Side-chain substitutions in an antibody Fv against glycine cleavage system H protein

The starting design was an antibody Fv modelled on the lipoyl-binding domain of glycine cleavage system H protein from Coxiella burnetii, which it met almost entirely through VH. All structures and binding effects here were predicted by computer, and none was measured in a laboratory.

The target sequence was: TFTVGITDHAQEQLGDLVFVELPETNIHVDAGDEVAVVESVKTAADVYSPLSGKVIEINNALENEPATVNRDPYGDGWLYRIT

The starting design was: VH: EVQLVESGGGLVQPGGSLRLSCAASGFRSGLREMNWVRQAPGKGLEWVGEIRIRIKIVTTHYAESVKGRFTISRDDSKNSLYLQMNSLKTEDTAVYYCARDGGLSIGAGGVTHKDFPWGQGTTVTVSS VL: DIVMTQTPLSLSVTPGQPASISCKSSQSLVDDDGITHLNWVLQKPGQSPQRLIYEASNRSSGVPDRFSGSGSGTDFTLKISRVEAEDVGVYYCMQTLSLVTFGQGTKLEIK

In silico complex, binder last:
Amino acid sequence: TFTVGITDHAQEQLGDLVFVELPETNIHVDAGDEVAVVESVKTAADVYSPLSGKVIEINNALENEPATVNRDPYGDGWLYRIT
Amino acid sequence: EVQLVESGGGLVQPGGSLRLSCAASGFRSGLREMNWVRQAPGKGLEWVGEIRIRIKIVTTHYAESVKGRFTISRDDSKNSLYLQMNSLKTEDTAVYYCARDGGLSIGAGGVTHKDFPWGQGTTVTVSS
Amino acid sequence: DIVMTQTPLSLSVTPGQPASISCKSSQSLVDDDGITHLNWVLQKPGQSPQRLIYEASNRSSGVPDRFSGSGSGTDFTLKISRVEAEDVGVYYCMQTLSLVTFGQGTKLEIK
């Protein structure tokens, strides 16, 4: 199981996030597929999966607190998990 | 990879209507920031309008030359963008392109700027 | 609307020689964060447009390094250091600061 998020560098370039769109669970993704969208007040970015596999979990907390990605990109700010 | 395919062009008389479609494939995030751009025969590129979705709010903007006559809409279930063209004039004769606005891409290689992908175009001819 | 003015409108270049295209905007293309929203777009014969340069000076993925963009504020230049046969087409500057507008285009031909 791998946990996928964005780097500290990426969250700095975006600014504080106001919206996150996560993939559906139980879907298969290939490496390089566009799987999520993150949006700040100034820009939007598509997130491409670094790995192939099945999405088994998403971070539902980001719906209400998307800025968690900025605050803790390597911890609580995770996006989805893949096997 | 992202692909955009326009369709729905054809011959129509002045005053008529036509609906263009732009089908998107190769991504899962939907149609957030999209543009219609046209090119009259032998002429340069002209922006027609945009549709943008930010924080679930949908906004549209149009070039003055088409405002009130053209409407951009989307259908997420078909991953498609539409351009409804009413009260067509001969000066609306053009190849119509849909294009995704650029933005950022975040992947294994880090943060990059997206290309500004364009479809192949669909031809509209307004003539009697 | 922001008006974009290109010069020249037509350019004929011997292969291997440099080319330069100028674009002027009616107002500054720099946003509140200091980002310049000037793009260069190429439309090759019979093809859809493709972006070459974004933010005035950054090459899009896959664009050869013989293409370079420069300028700031309202005055911008696209340079091709050594023109090749595959470079023929029409070049547009395109602003995306406030909606979208294009320059008139510059047709590049090989002589």
């Amino acid at each position: 199981t791998f946990t996928v998020g964005i780097t500290d560098h990426a969250q700095e370039q975006l600014g504080d996030l106001v919206f996150v769109e996560l993939p559906e669970t139980n879907i298969h993704v290939d490496a390089g597929d566009e799987v999520a969208v993150v949006e700040s007040v100034k820009t939007a970015a598509d997130v491409y999966s670094p790995l192939s596999g099945k999405v088994i979990e998403i971070n539902n907390a980001l719906e209400n607190e998307p800025a968690t990605v900025n605050r803790d990109p390597y911890g609580d700010g995770w996006l989805y998990r893949i096997t | 990879e992202v692909q955009l395919v326009e369709s729905g062009g054809g011959l129509v008389q002045p005053g008529g209507s036509l609906r263009l479609s732009c089908a998107a494939s190769g991504f899962r995030s939907g149609l957030r920031e999209m543009n219609w751009v046209r090119q009259a025969p032998g002429k340069g590129l002209e922006w027609v309008g945009e549709i943008r979705i930010r924080i679930k709010i949908v906004t549209t903007h149009y070039a003055e030359s088409v405002k009130g006559r053209f409407t951009i809409s989307r259908d997420d279930s078909k991953n498609s963008l539409y351009l409804q063209m009413n009260s067509l004039k001969t000066e609306d004769t053009a190849v119509y392109y849909c294009a995704r606005d650029g933005g950022l891409s975040i992947g294994a290689g880090g943060v990059t700027h997206k290309d500004f992908p364009w479809g192949q175009g669909t031809t509209v001819t307004v003539s009697s | 609307d922001i008006v974009m003015t290109q010069t020249p409108l037509s350019l004929s270049v011997t292969p291997g020689q440099p080319a330069s295209i100028s674009c002027k905007s009616s107002q500054s293309l720099v946003d509140d964060d200091g980002i310049t929203h000037l793009n260069w777009v190429l439309q090759k014969p019979g093809q859809s447009p493709q972006r070459l340069i974004y933010e005035a000076s950054n090459r899009s993925s896959g664009v050869p390094d013989r293409f370079s963009g420069s300028g700031s504020g309202t005055d911008f230049t696209l340079k091709i250091s050594r023109v090749e046969a595959e470079d023929v087409g029409v070049y547009y500057c395109m602003q995306t600061l406030s909606l979208v507008t294009f320059g008139q285009g510059t047709k590049l031909e090989i002589k």

Residues are numbered sequentially along each chain, without an antibody numbering scheme. In VH, CDR-H3 lay alongside a target strand, with Leu104 and Ile106 hydrogen-bonded backbone to backbone with the stretch from target Ala44 to Tyr48. CDR-H1 faced acidic target residues, including Glu21, Asp33 and Glu34, while CDR-H2 reached target Val18, Phe19 and Glu39. From VL, Asp33 rested against target Lys42. Each variant was made from the best design so far, called the reference, and compared with it.

With VH H113P in place, the binder appeared to match the reference in predicted binding. Neither histidine nor proline kept a steady contact with the target from this CDR-H3 position, which may explain why the loop tolerated a more rigid residue. The reference stayed as it was.

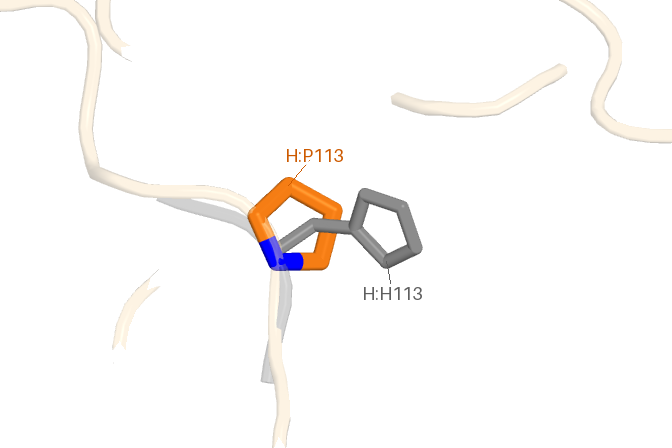
VH H113P is shown with the old side chain in gray and the new in orange; target residues, blue in these close-ups, are too distant to appear here. Dashes in these pictures mark polar contacts in a single prediction; the description keeps to bonds found in a majority of the models.

What VH I106V did to predicted binding was essentially nothing. Isoleucine had nestled among target Ile6, Ala10, Ala45 and Val47. The shorter valine lost the alanines but kept Ile6, Val47 and the backbone hydrogen bonds to target Asp46 and Tyr48. Those remaining contacts were apparently sufficient, but with no gain the substitution was not kept.

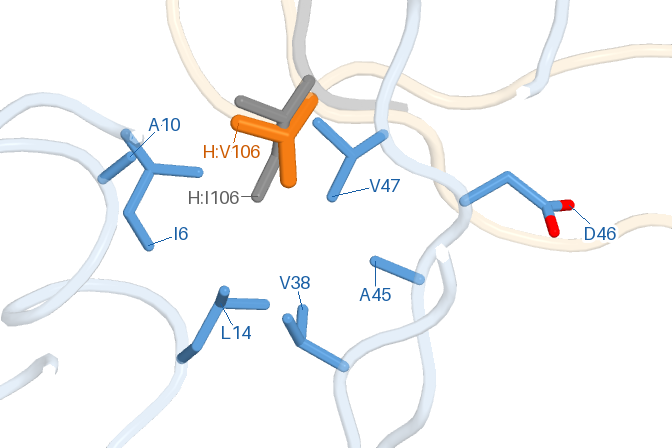
VH I106V is shown among target Ile6, Ala10, Ala45 and Val47.

VH S29E was, by prediction, probably a neutral change. In CDR-H1, the serine had hydrogen-bonded to target Glu34 and Asp46. Glutamate instead put a negative charge near both, and the salt bridge from VH Arg100 to target Asp46 disappeared. These changes looked unfavorable, so the contacts did not explain the even result. Serine remained.

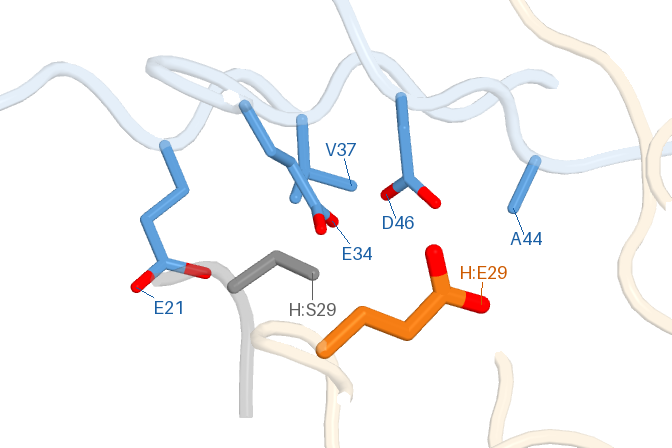
VH S29E is shown near target Glu21, Glu34 and Asp46.

The VH K114I variant was predicted to engage the target about as strongly as the reference did. This CDR-H3 lysine had formed a salt bridge with target Asp46, whereas isoleucine only grazed target Tyr48. Other polar contacts were lost too, but VH Arg28 picked up target Glu21, Val37 and Asp46, perhaps in compensation. The substitution was set aside.

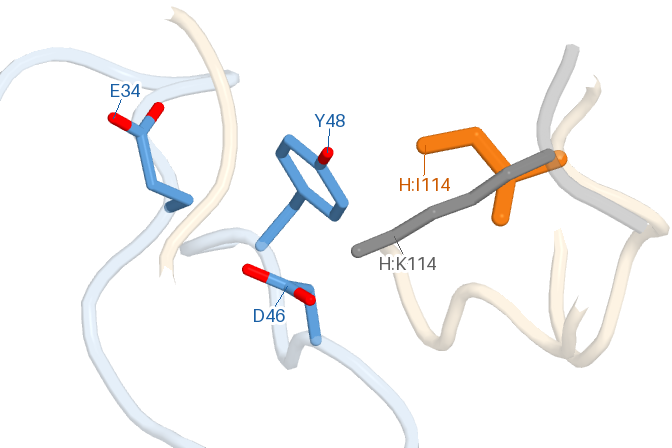
VH K114I is shown with target Glu34, Asp46 and Tyr48.

As for VH S105L, the modelled binder ended up binding about as well as before. Serine had touched target Tyr48, and leucine spread across Glu34 and Asp46 as well. Covering acidic groups with hydrocarbon may have offered little, and neighboring VH Leu104 lost its backbone bond to target Ala44. The starting design remained the reference.

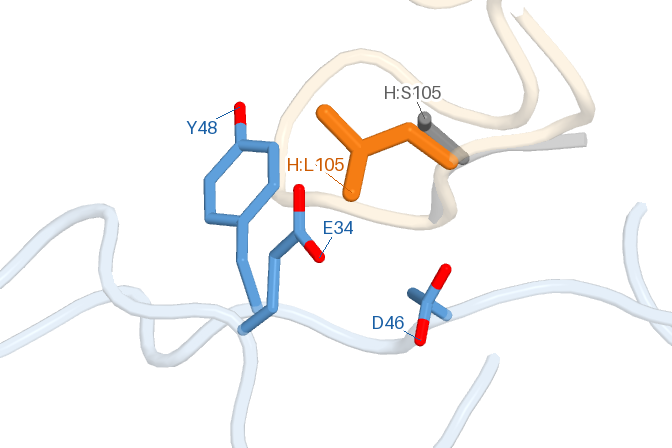
VH S105L is shown beside target Glu34, Asp46 and Tyr48.

When VH I106F was present, the binder's hold was expected to loosen. Isoleucine had fitted the nonpolar patch between target Ala10 and Val47, but the phenylalanine variant could not be placed reliably, so its contacts were unknown. A rigid ring may have fitted awkwardly with nothing to offset the cost. Isoleucine stayed.

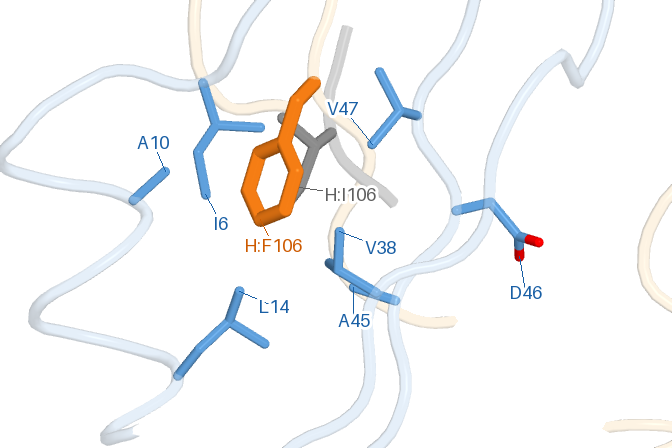
VH I106F is shown with target Ile6, Ala10, Leu14 and Val47.

With VH I106Y in place, the binder appeared to equal the reference in the calculations. Tyrosine kept the backbone pairing and the contacts with target Ile6, Ala10 and Val47, gave up Ala45, and added a hydrogen bond to the backbone of target Thr7. Bulk alone therefore could not explain the phenylalanine result, and the hydroxyl plausibly paid for accommodating the ring. The reference again kept isoleucine.

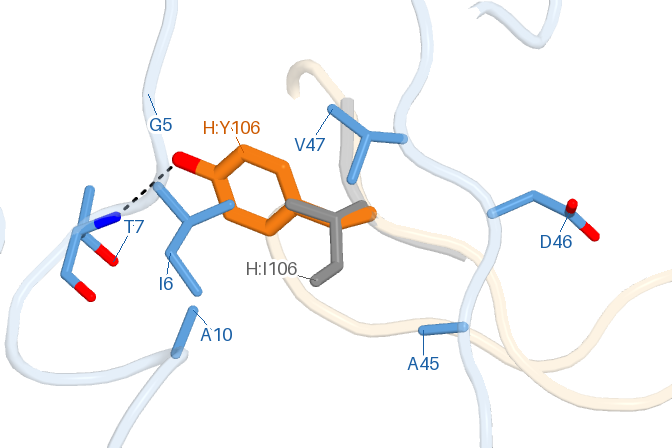
VH I106Y is shown with target Ile6, Thr7, Ala10 and Val47.

What VH S105V did to predicted binding was improve it. Valine lay against target Tyr48 just as serine had. Some contacts shifted elsewhere, with VH Ile55 gaining target Phe19 and Glu39, but those gains had also accompanied the neutral leucine. A likelier reason was that valine, branched at its beta carbon, favors the extended backbone needed for strand pairing while offering the ring a compact nonpolar surface. This variant became the reference.

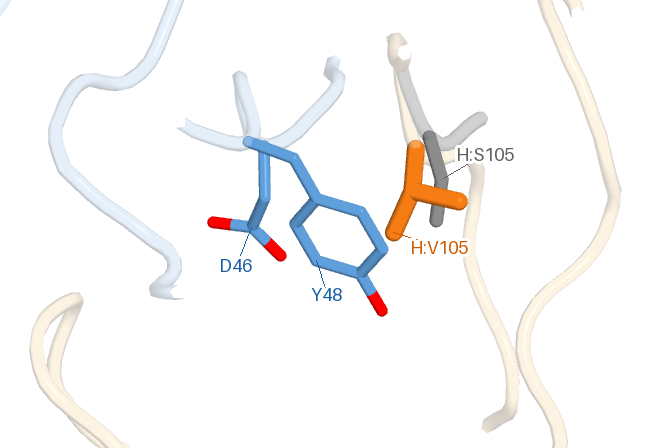
VH S105V is shown next to target Asp46 and Tyr48.

On that background, VH S29Y was computed to be probably neutral. The serine's hydrogen bond to target Asp46 gave way to a ring lying across target Glu21, Val35, Ala36 and Val37, with hydrogen bonds to the backbone of Leu22 and Val35. The cost of taking the hydroxyl out of water may have cancelled the benefit. Tyrosine was not carried forward.

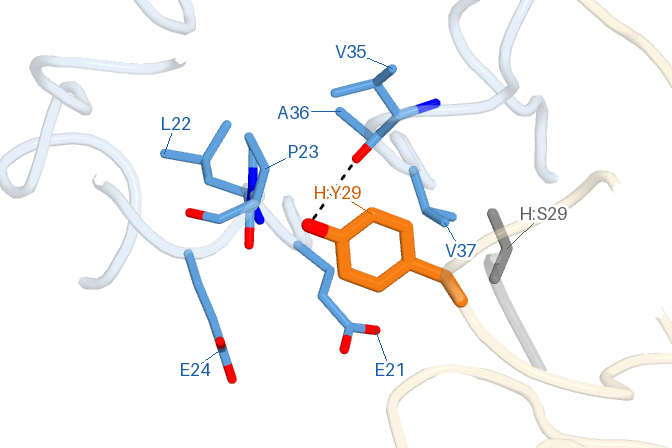
VH S29Y is shown with target Glu21, Leu22, Val35, Ala36 and Val37.

The VH S29F variant was predicted to engage the target more strongly than the reference did. Phenylalanine also traded the serine's hydrogen bond for contact with target Glu21, Val35, Ala36 and Val37, but it had no hydroxyl to bury. The comparison with tyrosine suggested that this largely nonpolar surface preferred a plain hydrophobic ring. The reference now carried VH S29F+S105V.

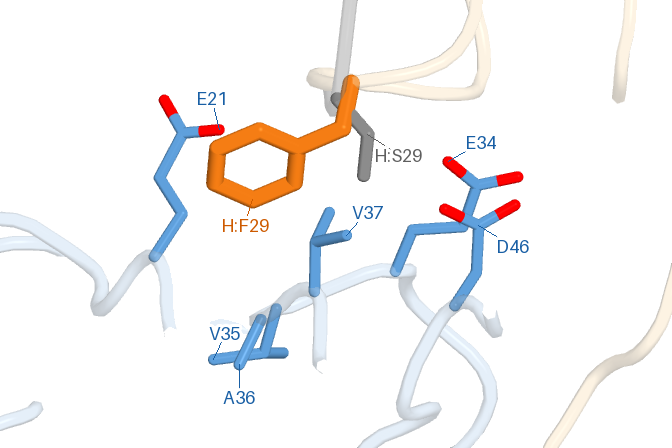
VH S29F is shown with target Glu21, Val35, Ala36 and Val37.

As for VH V111Q, the binder ended up with far worse predicted binding. This CDR-H3 valine had leaned on Ala10 and Gln13 in the target helix. No trustworthy arrangement emerged with glutamine, so it was only an inference that a longer, polar side chain suited that spot poorly. Valine was retained.

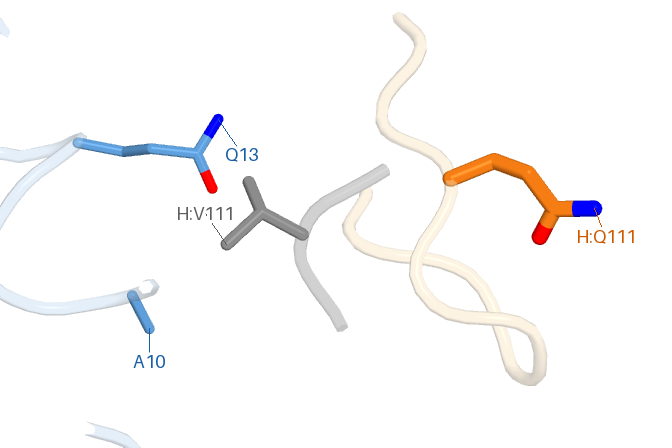
VH V111Q is shown laid onto the earlier design's pose, beside target Ala10 and Gln13.

Once VH L104E was present, the binder's hold was expected to loosen greatly. Leucine had covered target Ala45 while its backbone bonded to target Asp46. The glutamate variant's placement was uncertain, but a charge on that small nonpolar surface, near an acidic residue, would plausibly have been costly. The substitution was dropped.

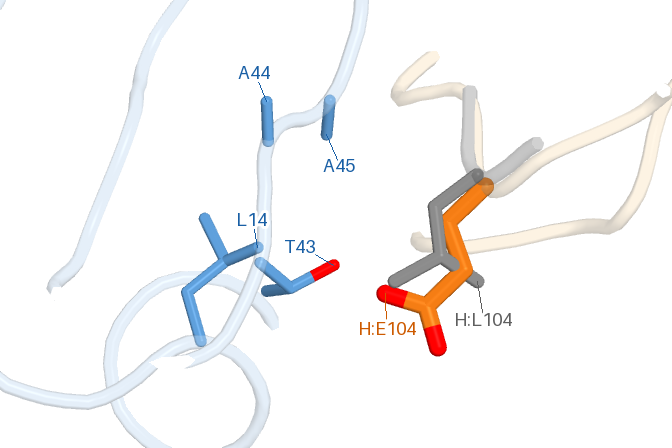
VH L104E is shown with target Leu14, Thr43, Ala44 and Ala45.

With VH I55G in place, the modelled binder appeared to underperform the reference. From CDR-H2, isoleucine had pressed against target Val18, Phe19 and Glu39. Glycine preserved only the backbone hydrogen bond to Glu39, and neighboring VH Lys56 also lost touch with Phe19. The missing hydrophobic cover probably accounted for the decline, and isoleucine was kept.

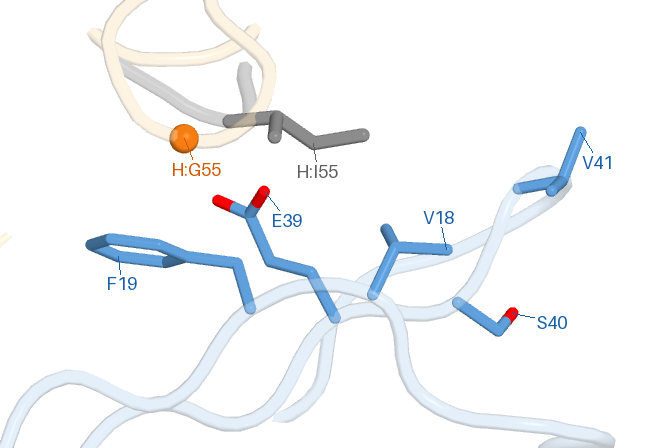
VH I55G is shown with target Val18, Phe19 and Glu39.

What VH L104I did to predicted binding was reduce it sharply. Like leucine, isoleucine touched target Ala45 and bonded through its backbone to Asp46. The only contact lost was a hydrogen bond from VH Lys114 to target Tyr48, which hardly explained so large a drop. Together with the glutamate result, this suggested that leucine's particular shape mattered, and it stayed in the reference.

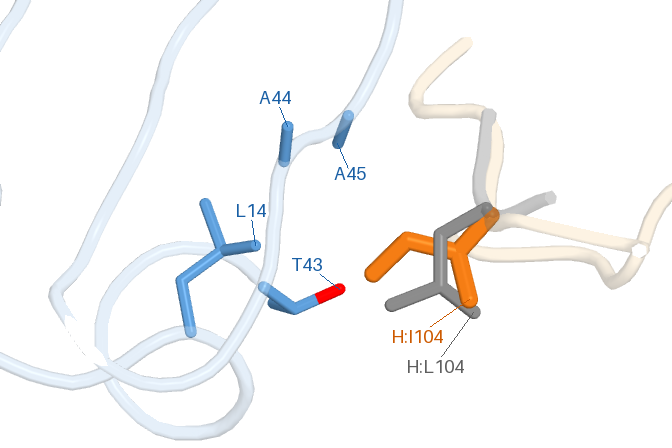
VH L104I is shown near target Leu14, Thr43, Ala44 and Ala45.

VH F29H gave, by prediction, probably a worse binder. Histidine covered the same target residues as phenylalanine and added hydrogen bonds to target Glu21 and the backbone of Val35, while VH Lys114 let go of target Tyr48. As with tyrosine, extra hydrogen bonds seemed not to repay the burial of polar atoms. Phenylalanine remained.

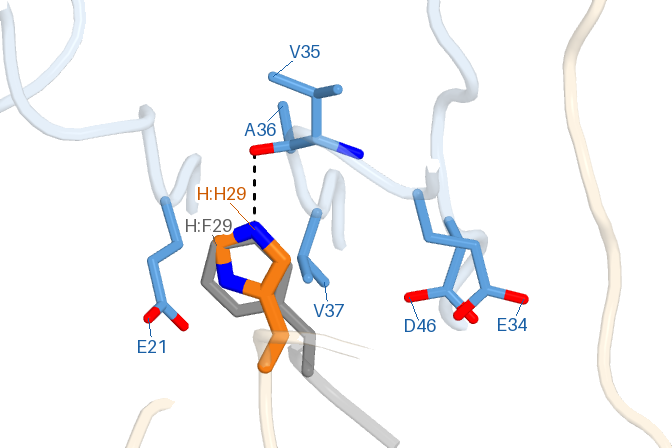
VH F29H is shown with target Glu21, Val35, Ala36 and Val37.

The VH G107T variant was computed to engage the target more strongly than the reference did. Glycine had scarcely reached target Tyr48, whereas threonine settled against it, and VH Lys114 gave up its own packing there. Threonine probably helped by supplying a side chain for the ring, and perhaps by steadying this extended part of CDR-H3. The substitution joined the reference.

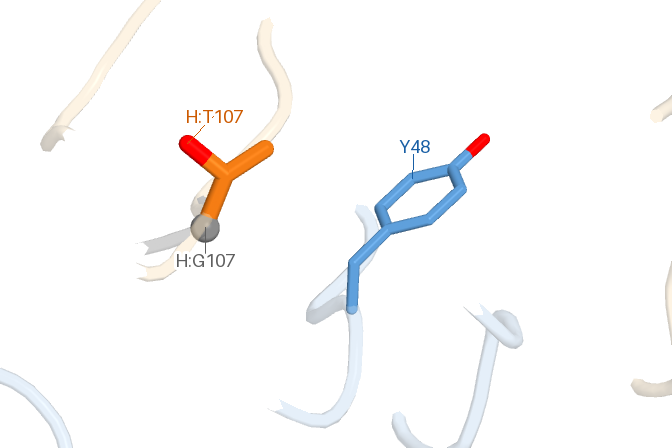
VH G107T is shown beside target Tyr48.

As for VH F116V, the binder ended up binding far worse in the prediction. Phenylalanine had only brushed target Asp46 and Tyr48. Valine made no lasting contact, and VH Lys114 lost its hydrogen bond to Tyr48. Such modest changes left the size of the effect unexplained, although the ring may have supported the shape of CDR-H3. Valine was not adopted.

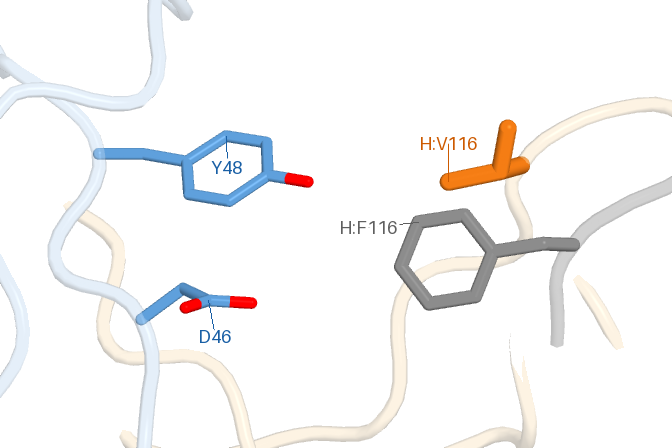
VH F116V is shown with target Asp46 and Tyr48.

When VH R54G was present, the binder's hold was expected to weaken severely. This CDR-H2 arginine had formed a salt bridge with target Glu39, lain against Glu39 and Ala44, and hydrogen-bonded to the backbone of Ser40. The variant yielded no dependable bound structure, but glycine could supply none of those side-chain interactions and may also have made the loop floppier. Arginine was retained.

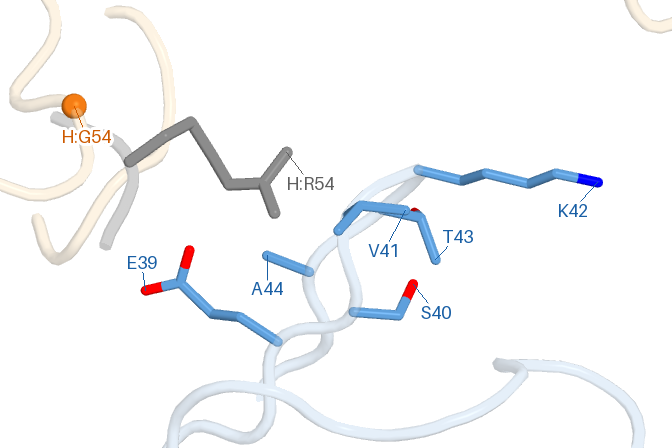
VH R54G is shown laid onto the earlier design's pose, with target Glu39, Ser40, Val41 and Ala44.

The best design overall carried VH S29F+S105V+G107T, with VL unchanged. It was predicted to bind far better than the starting design, and its interface was modelled with confidence.

Its sequence was: VH: EVQLVESGGGLVQPGGSLRLSCAASGFRFGLREMNWVRQAPGKGLEWVGEIRIRIKIVTTHYAESVKGRFTISRDDSKNSLYLQMNSLKTEDTAVYYCARDGGLVITAGGVTHKDFPWGQGTTVTVSS VL: DIVMTQTPLSLSVTPGQPASISCKSSQSLVDDDGITHLNWVLQKPGQSPQRLIYEASNRSSGVPDRFSGSGSGTDFTLKISRVEAEDVGVYYCMQTLSLVTFGQGTKLEIK

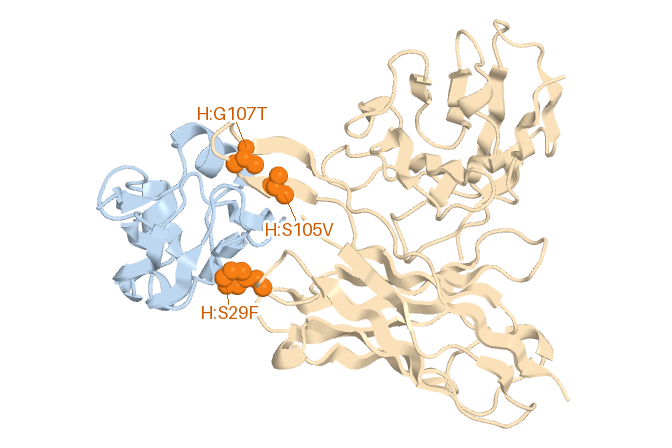
The whole final complex is shown with the target in pale blue, the binder in pale orange, and the side chains that differ from the start as orange spheres.

Taken together, the predictions favored a CDR-H3 that paired its backbone with target Asp46 and Tyr48 and carried well-fitted side chains along that strand. They favored leucine at VH 104 over target Ala45, and small beta-branched residues, VH Val105 and Thr107, against target Tyr48. The nonpolar patch around target Ile6 and Val47 accepted isoleucine, valine or tyrosine at VH 106. VH Val111 was worth keeping against the target helix, as was VH Phe116 despite its scant direct contact.

Outside that loop, the predictions favored phenylalanine at VH 29 over target Val35 to Val37, arginine at VH 54 for target Glu39, and a hydrophobic side chain at VH 55 for target Val18 and Phe19. Within VH, they argued against glycine at 54 or 55, glutamate or even isoleucine at 104, phenylalanine at 106, glutamine at 111 and valine at 116. They also gave no reason to trade VH Phe29 for a more polar ring, since on that surface nonpolar packing was predicted to serve better than added hydrogen bonds.